User: What stands out at this site on guanylate kinase from Planctomycetota?

Expert: A tryptophan on one of the target's helices, which two helices of the starting minibinder both touch. Every structure and effect on binding here comes from computation, not experiment.

User: The target sequence is MTKAKKQQNLIIISGPSGVGKSTICEQVVEKLGAFLSVSSTTRTQSETERQGREYNFLPRAEFEEMIQNNDFLEHAEVFGNYYGTPKEPVDEALAAGRIVILEIDVQGALQVKKIRPQTRTIFILPPRSRDLRDRIDGRGRGENEKTKKWRLETAGREIAAAWQHYDHMVINDDLSQAVQEVIDIINGKLKGQI

The starting binder, our first reference, is MTEEEKEFLEERLKILKEILESLQPMIENGRMDFEEIKTRFKWLKRQLDELSEENPGNEEVKKISDELDKLMAIFEEMERRRRRRRRQ

Structure prediction before any mutation:
């Protein structure tokens, strides 16, 4: 398998907050035996989180060293904490011929696609634009109206950018169908290469 | 319609208009798979049809829907020309 064909096993799944993206990713990973990348962060680990499961929790100095060494596929700073996708576990899984899934936002996806242009991108849409607000409002974070408005505006810009730059759109109207559609997209590229 | 409902309608229309504007260069570029463009049109058309039902007589909804219909007609003509070249 060529380097470009192995890079086609790199799959990015994105979608607005509350669209059901994480549930879709979990089921896709289970059904395909895919490798789900674990992001690195400088955010403090919560009591319910475990090292290496939700995140690789790193000291800020170590994260910054990895930035300098170009050890991330993508990284960003969000509310004073760093988040990034480490290259090494992704490249190891790709070298082993596995499907690799990155669950990251659109800006991270654009970073990855720039350096790995054979990466395939899938954006999960709600069935209705009305659902964007309800799913954001229903998260129960106790956010004020200014924060809720900012998140809705950000979701709109994210969708518009994804429409221009993403390879595939999948509507999450029915979860089982959305999962199967993502699987069919991933497997269609593999079938055409055998 | 409440003030909250009016504000949410305006936000939805802003999002849908921005999405529609992002489609035009993709169609003109000619690089995207036609089936993926069709999926995008179907989703967008569904949103505008539902908004039209929710907000009968709203001029902005109609304007954006008309813009979508015009862009869809352009795309359908491009698809017809591409199919003829493939058969030849």
């Amino acid at each position: 398998m060529t380097k470009a064909k192995k890079q086609q096993n790199l799959i990015i799944i994105s979608g607005p907050s509350g669209v059901g993206k994480s549930t879709i990713c979990e089921q896709v990973v289970e059904k395909l035996g895919a490798f789900l990348s674990v992001s690195s962060t400088t955010r403090t680990q919560s009591e319910t989180e475990r090292q290496g499961r939700e995140y690789n929790f790193l000291p800020r100095a170590e994260f910054e060293e990895m930035i300098q060494n170009n050890d991330f596929l993508e990284h960003a700073e969000v509310f004073g904490n760093y988040y990034g996708t480490p290259k090494e576990p992704v490249d190891e899984a790709l070298a082993a011929g596995r499907i690799v899934i990155l669950e990251i936002d659109v800006q991270g996806a654009l970073q990855v696609k720039k350096i790995r242009p054979q990466t395939r991108t899938i954006f999960i849409l709600p069935p209705r634009s009305r659902d964007l607000r309800d799913r954001i409002d229903g998260r129960g974070r106790g956010e004020n109206e200014k924060t809720k408005k900012w998140r809705l505006e950000t979701a709109g810009r994210e969708i518009a950018a994804a429409w221009q730059h993403y390879d595939h759109m999948v509507i999450n109207d029915d979860l089982s169908q959305a999962v199967q559609e993502v699987i069919d997209i991933i497997n269609g590229k593999l079938k055409g290469q055998i | 319609m409440t003030e909250e409902e009016k504000e949410f309608l305006e936000e939805r229309l802003k999002i849908l208009k921005e999405i529609l504007e992002s489609l035009q260069p993709m169609i003109e570029n000619g690089r995207m798979d036609f089936e993926e463009i069709k999926t995008r049109f179907k989703w967008l058309k569904r949103q505008l049809d539902e908004l039209s039902e929710e907000n009968p007589g709203n001029e902005e909804v109609k304007k954006i829907s008309d813009e979508l219909d015009k862009l869809m007609a352009i795309f359908e003509e491009m698809e017809r020309r591409r199919r003829r070249r493939r058969r030849q």

How should the binder's Glu18Val variant rank against it in binding?

Expert: Level with the reference, by prediction, so the edit is not kept. Glu18, on the binder's first helix, rests against target Ala160, while the shorter valine only grazes Gly156, Arg157 and Ala160. That contact seems to contribute little.

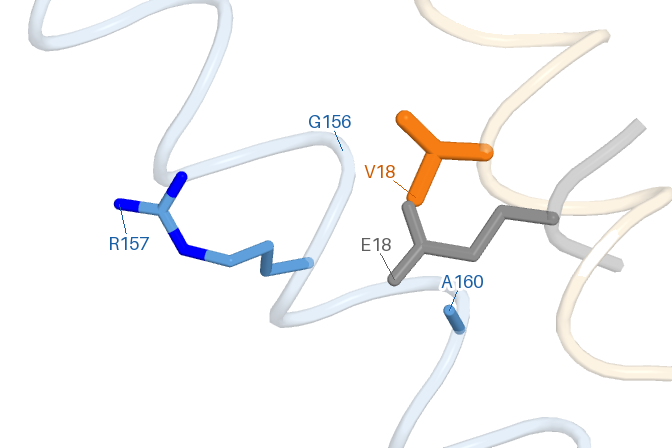
Glu18Val near target Gly156, Arg157 and Ala160, with the old side chain gray, the new one orange and the target's residues blue. Here and below, any dashes link polar atoms that lie close in one sampled model; some don't hold up in repeat predictions, and the text doesn't count them.

User: Sort Arg40Phe with Trp43Ile: stronger binder, weaker binder or no change?

Expert: A much weaker binder, as modelled. On the second helix, Arg40 hydrogen-bonds to the target backbone at Trp163, the site's tryptophan, and at Tyr166. Trp43 lies against target Leu125, Trp163 and Ile171 and bonds to the Pro126 backbone. Neither replacement side chain can make such bonds, and the variant has no reliable placement, though the two effects cannot be separated.

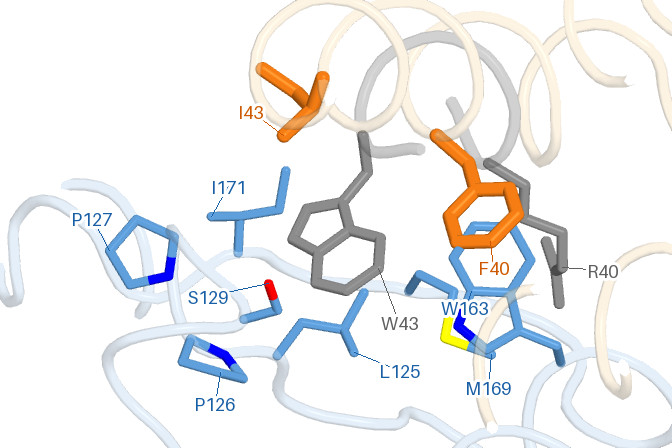
Arg40Phe and Trp43Ile, laid onto the earlier design's pose, near target Leu125, Pro126, Trp163, Met169 and Ile171.

User: Is binding preserved, improved or reduced following Trp43Leu alone?

Expert: Sharply reduced, the prediction says, again with no trustworthy pose. Leucine is hydrophobic but lacks tryptophan's broad ring and its NH donor. The target's nonpolar patch probably needs that size, the bond to Pro126, or both.

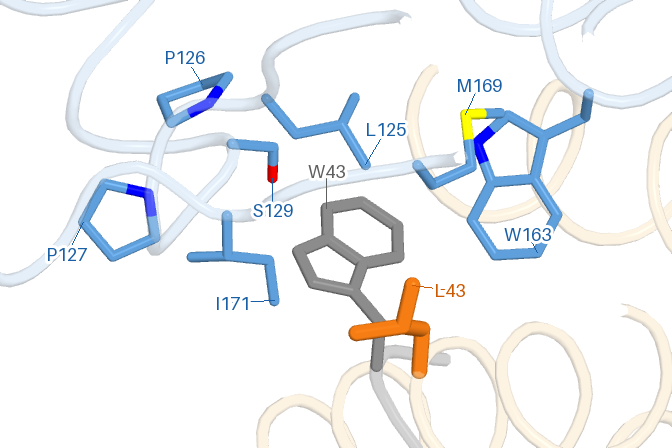
Trp43Leu near target Leu125, Pro126, Trp163 and Ile171.

User: Is binding worse or better with Glu36Leu?

Expert: Predicted to be worse. Glu36, on the second helix, hydrogen-bonds to target His168 and the Met169 backbone. Leucine touches Asp167 and His168 but cannot bond to them, which likely explains the drop. The binder's Ile19 and Met26 also lose contact with Ala160 and Trp163, respectively.

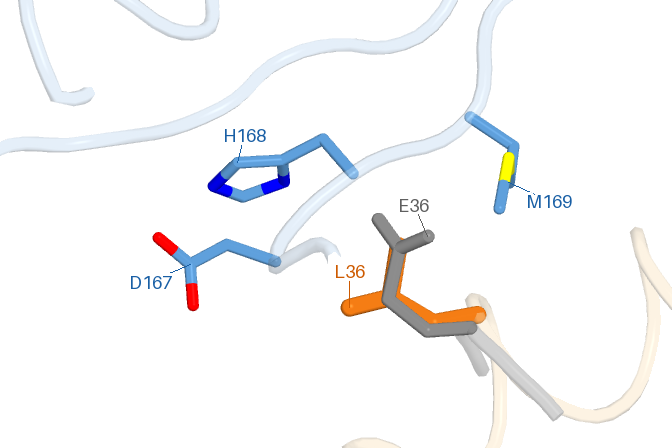
Glu36Leu near target Asp167, His168 and Met169.

User: Might Ile15Gly with Glu36Arg be expected to bind differently?

Expert: Yes, far poorer binding is expected, and the binder's position becomes uncertain. Ile15 covers target Leu152 and Gly156; glycine removes that side chain and tends to loosen helices. Arginine reverses the charge where Glu36 bonds to His168 and Met169. Either edit could be responsible.

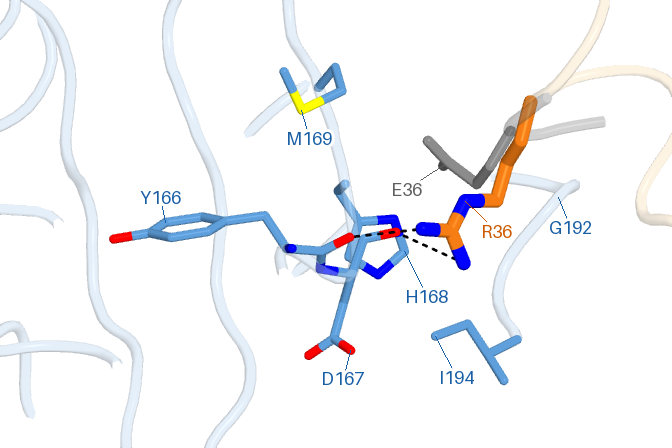
Glu36Arg near target Asp167, His168 and Met169.

User: Does Leu23Tyr change the affinity?

Expert: No, computed affinity is about steady, and the starting design remains the reference. Leu23, on the first helix, leans on target Trp163. Tyrosine does too and adds a hydrogen bond to it, but the binder's Met26 loses touch with that ring, perhaps cancelling the gain.

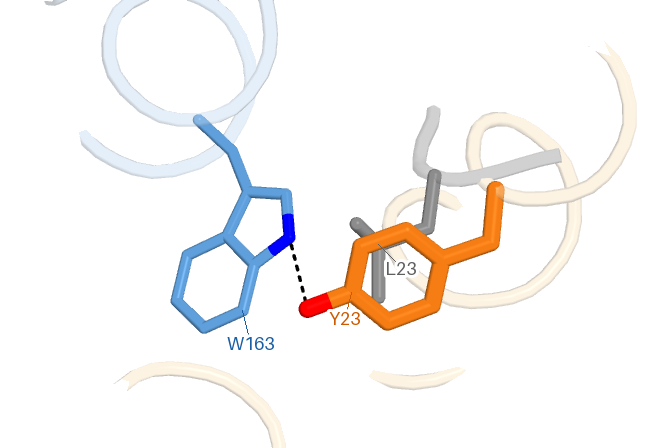
Leu23Tyr beside target Trp163.

User: Where should Arg12Met rank?

Expert: Above the reference in predicted binding, so it becomes the new reference. Arg12, on the first helix, bonds to target Ser129 and lies against Arg130, whereas methionine simply rests on Ser129. Removing a positive charge beside an arginine-rich stretch plausibly helps. The binder's Thr39 also reaches Ile171, and its Arg46 gains a bond to the Pro127 backbone.

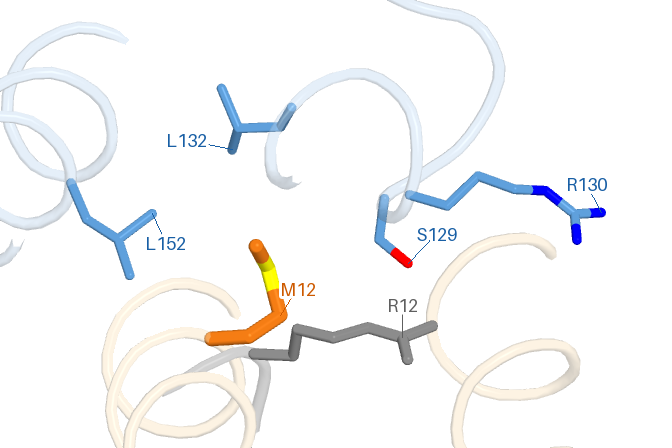
Arg12Met near target Ser129, Arg130, Leu132 and Leu152.

User: Which bin takes Gln47Arg with Glu54Ser: stronger, weaker or unchanged?

Expert: Weaker by a wide margin, as computed. Gln47, on the second helix, bonds to the target backbone at Pro127 and Ser129. Arginine still bonds to both residues but brings positive charge against Arg128. Serine removes an acid that brushes Arg130 and makes no lasting contact itself. Together they may leave the binder too positive for this stretch.

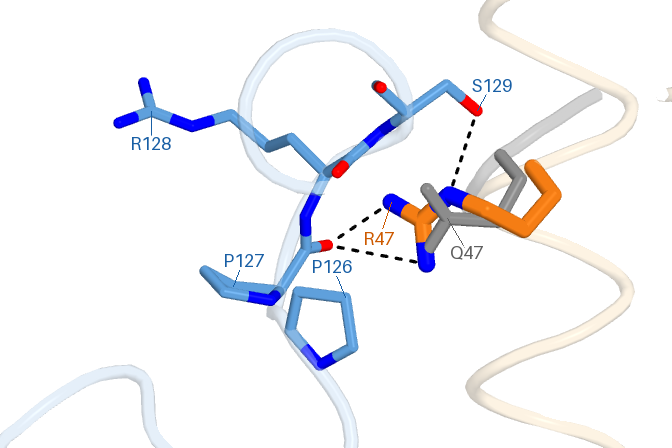
Gln47Arg near target Pro127, Arg128 and Ser129.

User: Do Glu18Asp and Glu36Met together preserve, improve or reduce binding?

Expert: They greatly reduce modelled binding. Asp18 no longer reaches target Ala160. Met36 touches only Asp167, giving up the bonds to His168 and Met169 and a salt bridge that Glu36 makes with Lys191 in this reference. The earlier single edits make position 36 the likelier cause.

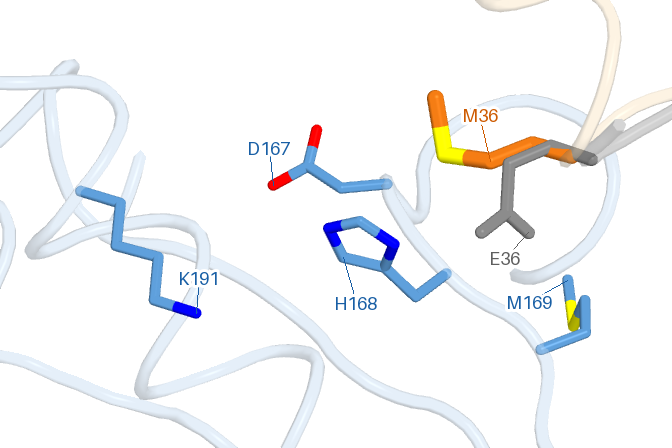
Glu36Met near target Asp167, His168, Met169 and Lys191.

User: Is binding worse or better with Ile19Leu plus Leu23Phe?

Expert: Better, by prediction, and both are carried forward. Leu19 keeps isoleucine's contacts with target Ile159, Ala160 and Trp163 and adds a backbone hydrogen bond to Trp163. Phe23 sets an aromatic ring against that tryptophan in place of leucine, and the binder's Ser22 gains a bond to it. A snugger fit around Trp163 seems likely, but neither edit can be credited alone.

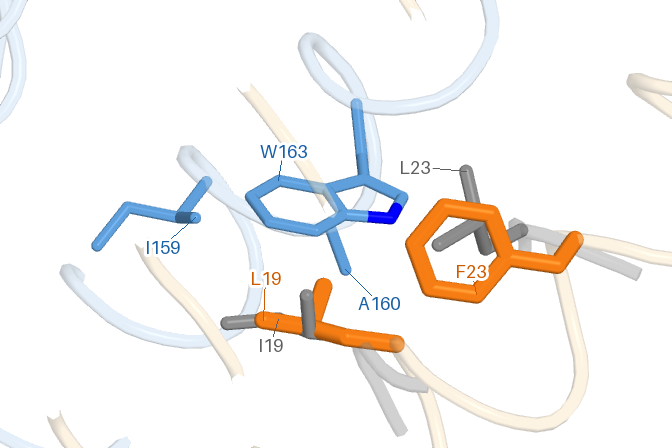
Ile19Leu and Leu23Phe near target Ile159, Ala160 and Trp163.

User: Might Phe23Trp with Glu50Thr be expected to alter binding?

Expert: Yes, poorer binding is expected. Trp23 loses phenylalanine's contact with target Trp163. On the second helix, Glu50 lies against Arg128 and pairs with Arg130, while threonine only skims Arg130. The binder also shifts, taking its Phe8 and Glu11 off Leu152. An oversized ring, the missing acid or both could be the cause.

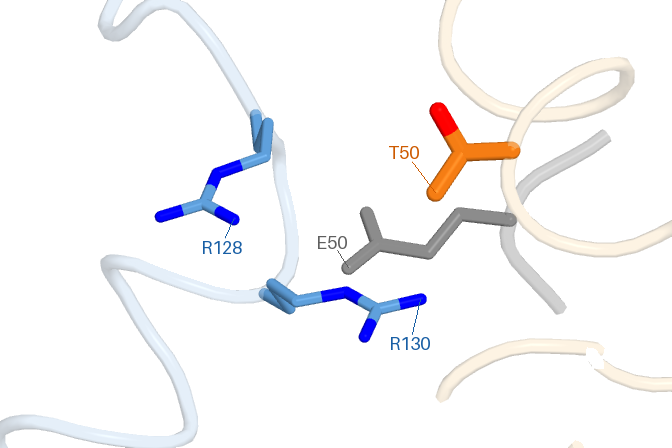
Glu50Thr near target Arg128 and Arg130.

User: Do Glu7Arg and Pro25Arg change the affinity?

Expert: No, predicted affinity holds roughly steady, so neither is kept. Both sit on the first helix. Arg7 forms a salt bridge with target Glu145 where glutamate has no stable partner, and Arg25, like proline, hardly reaches Gln164. The binder's Ser22 and Phe23 lose their contacts with Trp163, possibly offsetting the new bridge.

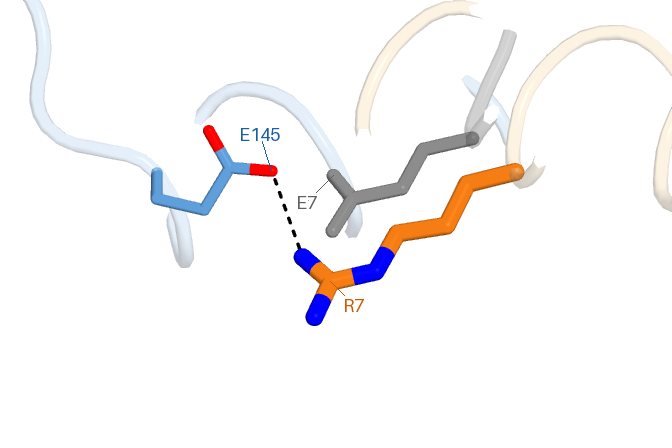
Glu7Arg near target Glu145.

User: How should Glu11Phe with Gln47Met rank?

Expert: Above the reference in computed binding, and this variant replaces it. Glu11 touches target Leu152 but sits near the like-charged Glu153; phenylalanine removes that pairing and covers Leu152 and Gly156. Met47 gives up glutamine's hydrogen bonds yet stays against Arg128 and Ser129. The binder's Met12 now meets Leu132, and its Ile15 meets Ile159. Wider nonpolar contact probably outweighs the lost bonds, though each edit's share is unknown.

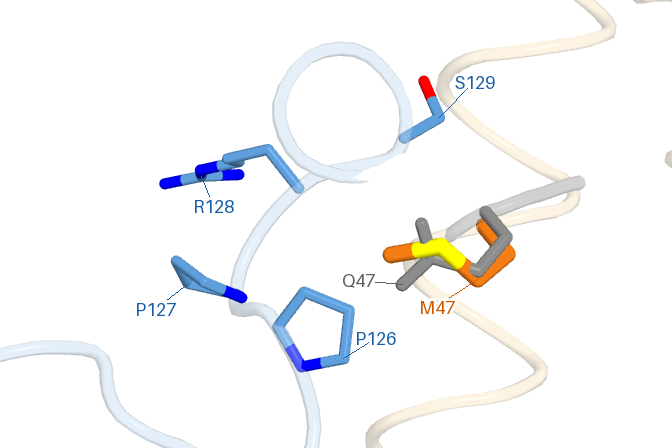
Gln47Met near target Pro127, Arg128 and Ser129.

User: Sort Thr39Val with Glu54Asp: stronger, weaker or no change?

Expert: Essentially no predicted change, so the reference stands. Valine keeps threonine's contacts with target Met169 and Ile171 but loses Lys191, suggesting that hydrogen bond is dispensable. Glu54 now forms a salt bridge with Arg133, and aspartate retains it.

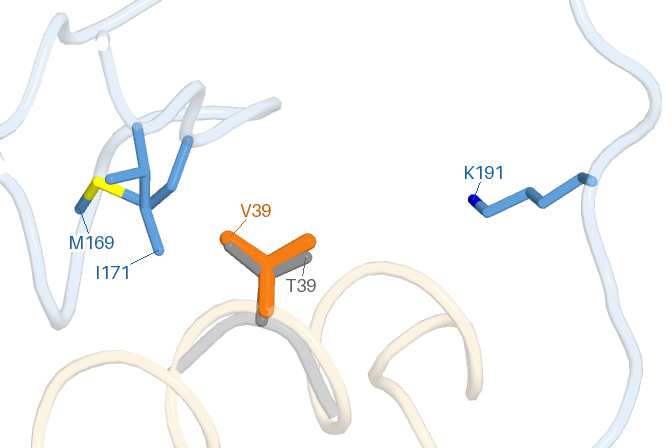
Thr39Val near target Met169, Ile171 and Lys191.

User: Is binding preserved, improved or reduced following Ser22Asp with Met72Lys?

Expert: Preserved, as modelled, and neither edit is adopted. Ser22 touches target Gln164, and aspartate adds a hydrogen bond there without evident benefit. Position 72, on the third helix, stays clear of the target with either side chain.

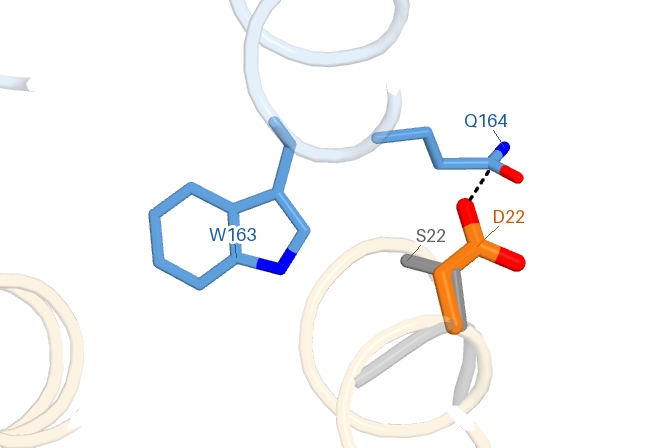
Ser22Asp near target Trp163 and Gln164.

User: Which design is best overall?

Expert: The one carrying Glu11Phe, Arg12Met, Ile19Leu, Leu23Phe and Gln47Met. It is predicted to bind far better than the start, with a confidently modelled interface.

Its sequence is MTEEEKEFLEFMLKILKELLESFQPMIENGRMDFEEIKTRFKWLKRMLDELSEENPGNEEVKKISDELDKLMAIFEEMERRRRRRRRQ

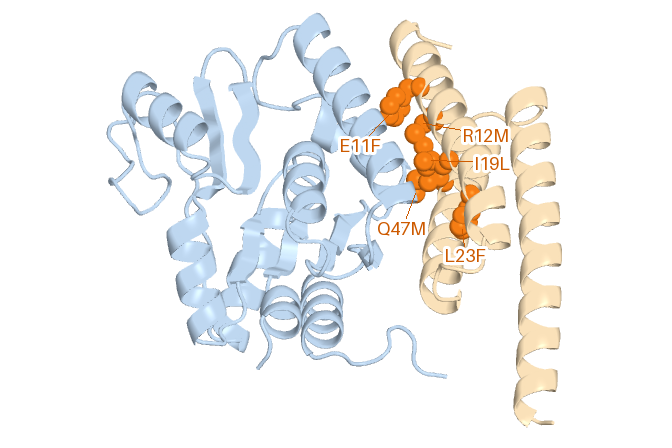
The whole final complex, with the target pale blue, the binder pale orange and the side chains that differ from the start as orange spheres.

User: What does this target want from a binder?

Expert: The predictions favor a nonpolar face on the binder's first helix: Phe8, Phe11, Met12 and Ile15 over the target's Leu132, Leu152, Gly156 and Ile159, then Leu19, Phe23 and Met26 around Trp163. On the second helix, they favor tryptophan at 43, glutamate at 36 for His168, Met169 and Lys191, and probably arginine at 40 to bond to the target's backbone.

Beside the target's Arg128, Arg130 and Arg133, the favored residues are uncharged at binder positions 12 and 47 and acidic at 50 and 54. Positions 7, 18, 22, 25, 39 and 72 appear more tolerant. The predictions argue against shrinking Trp43 or removing the acid at 36 and, less certainly because these edits come in pairs, against glycine at 15, tryptophan at 23 and arginine at 47.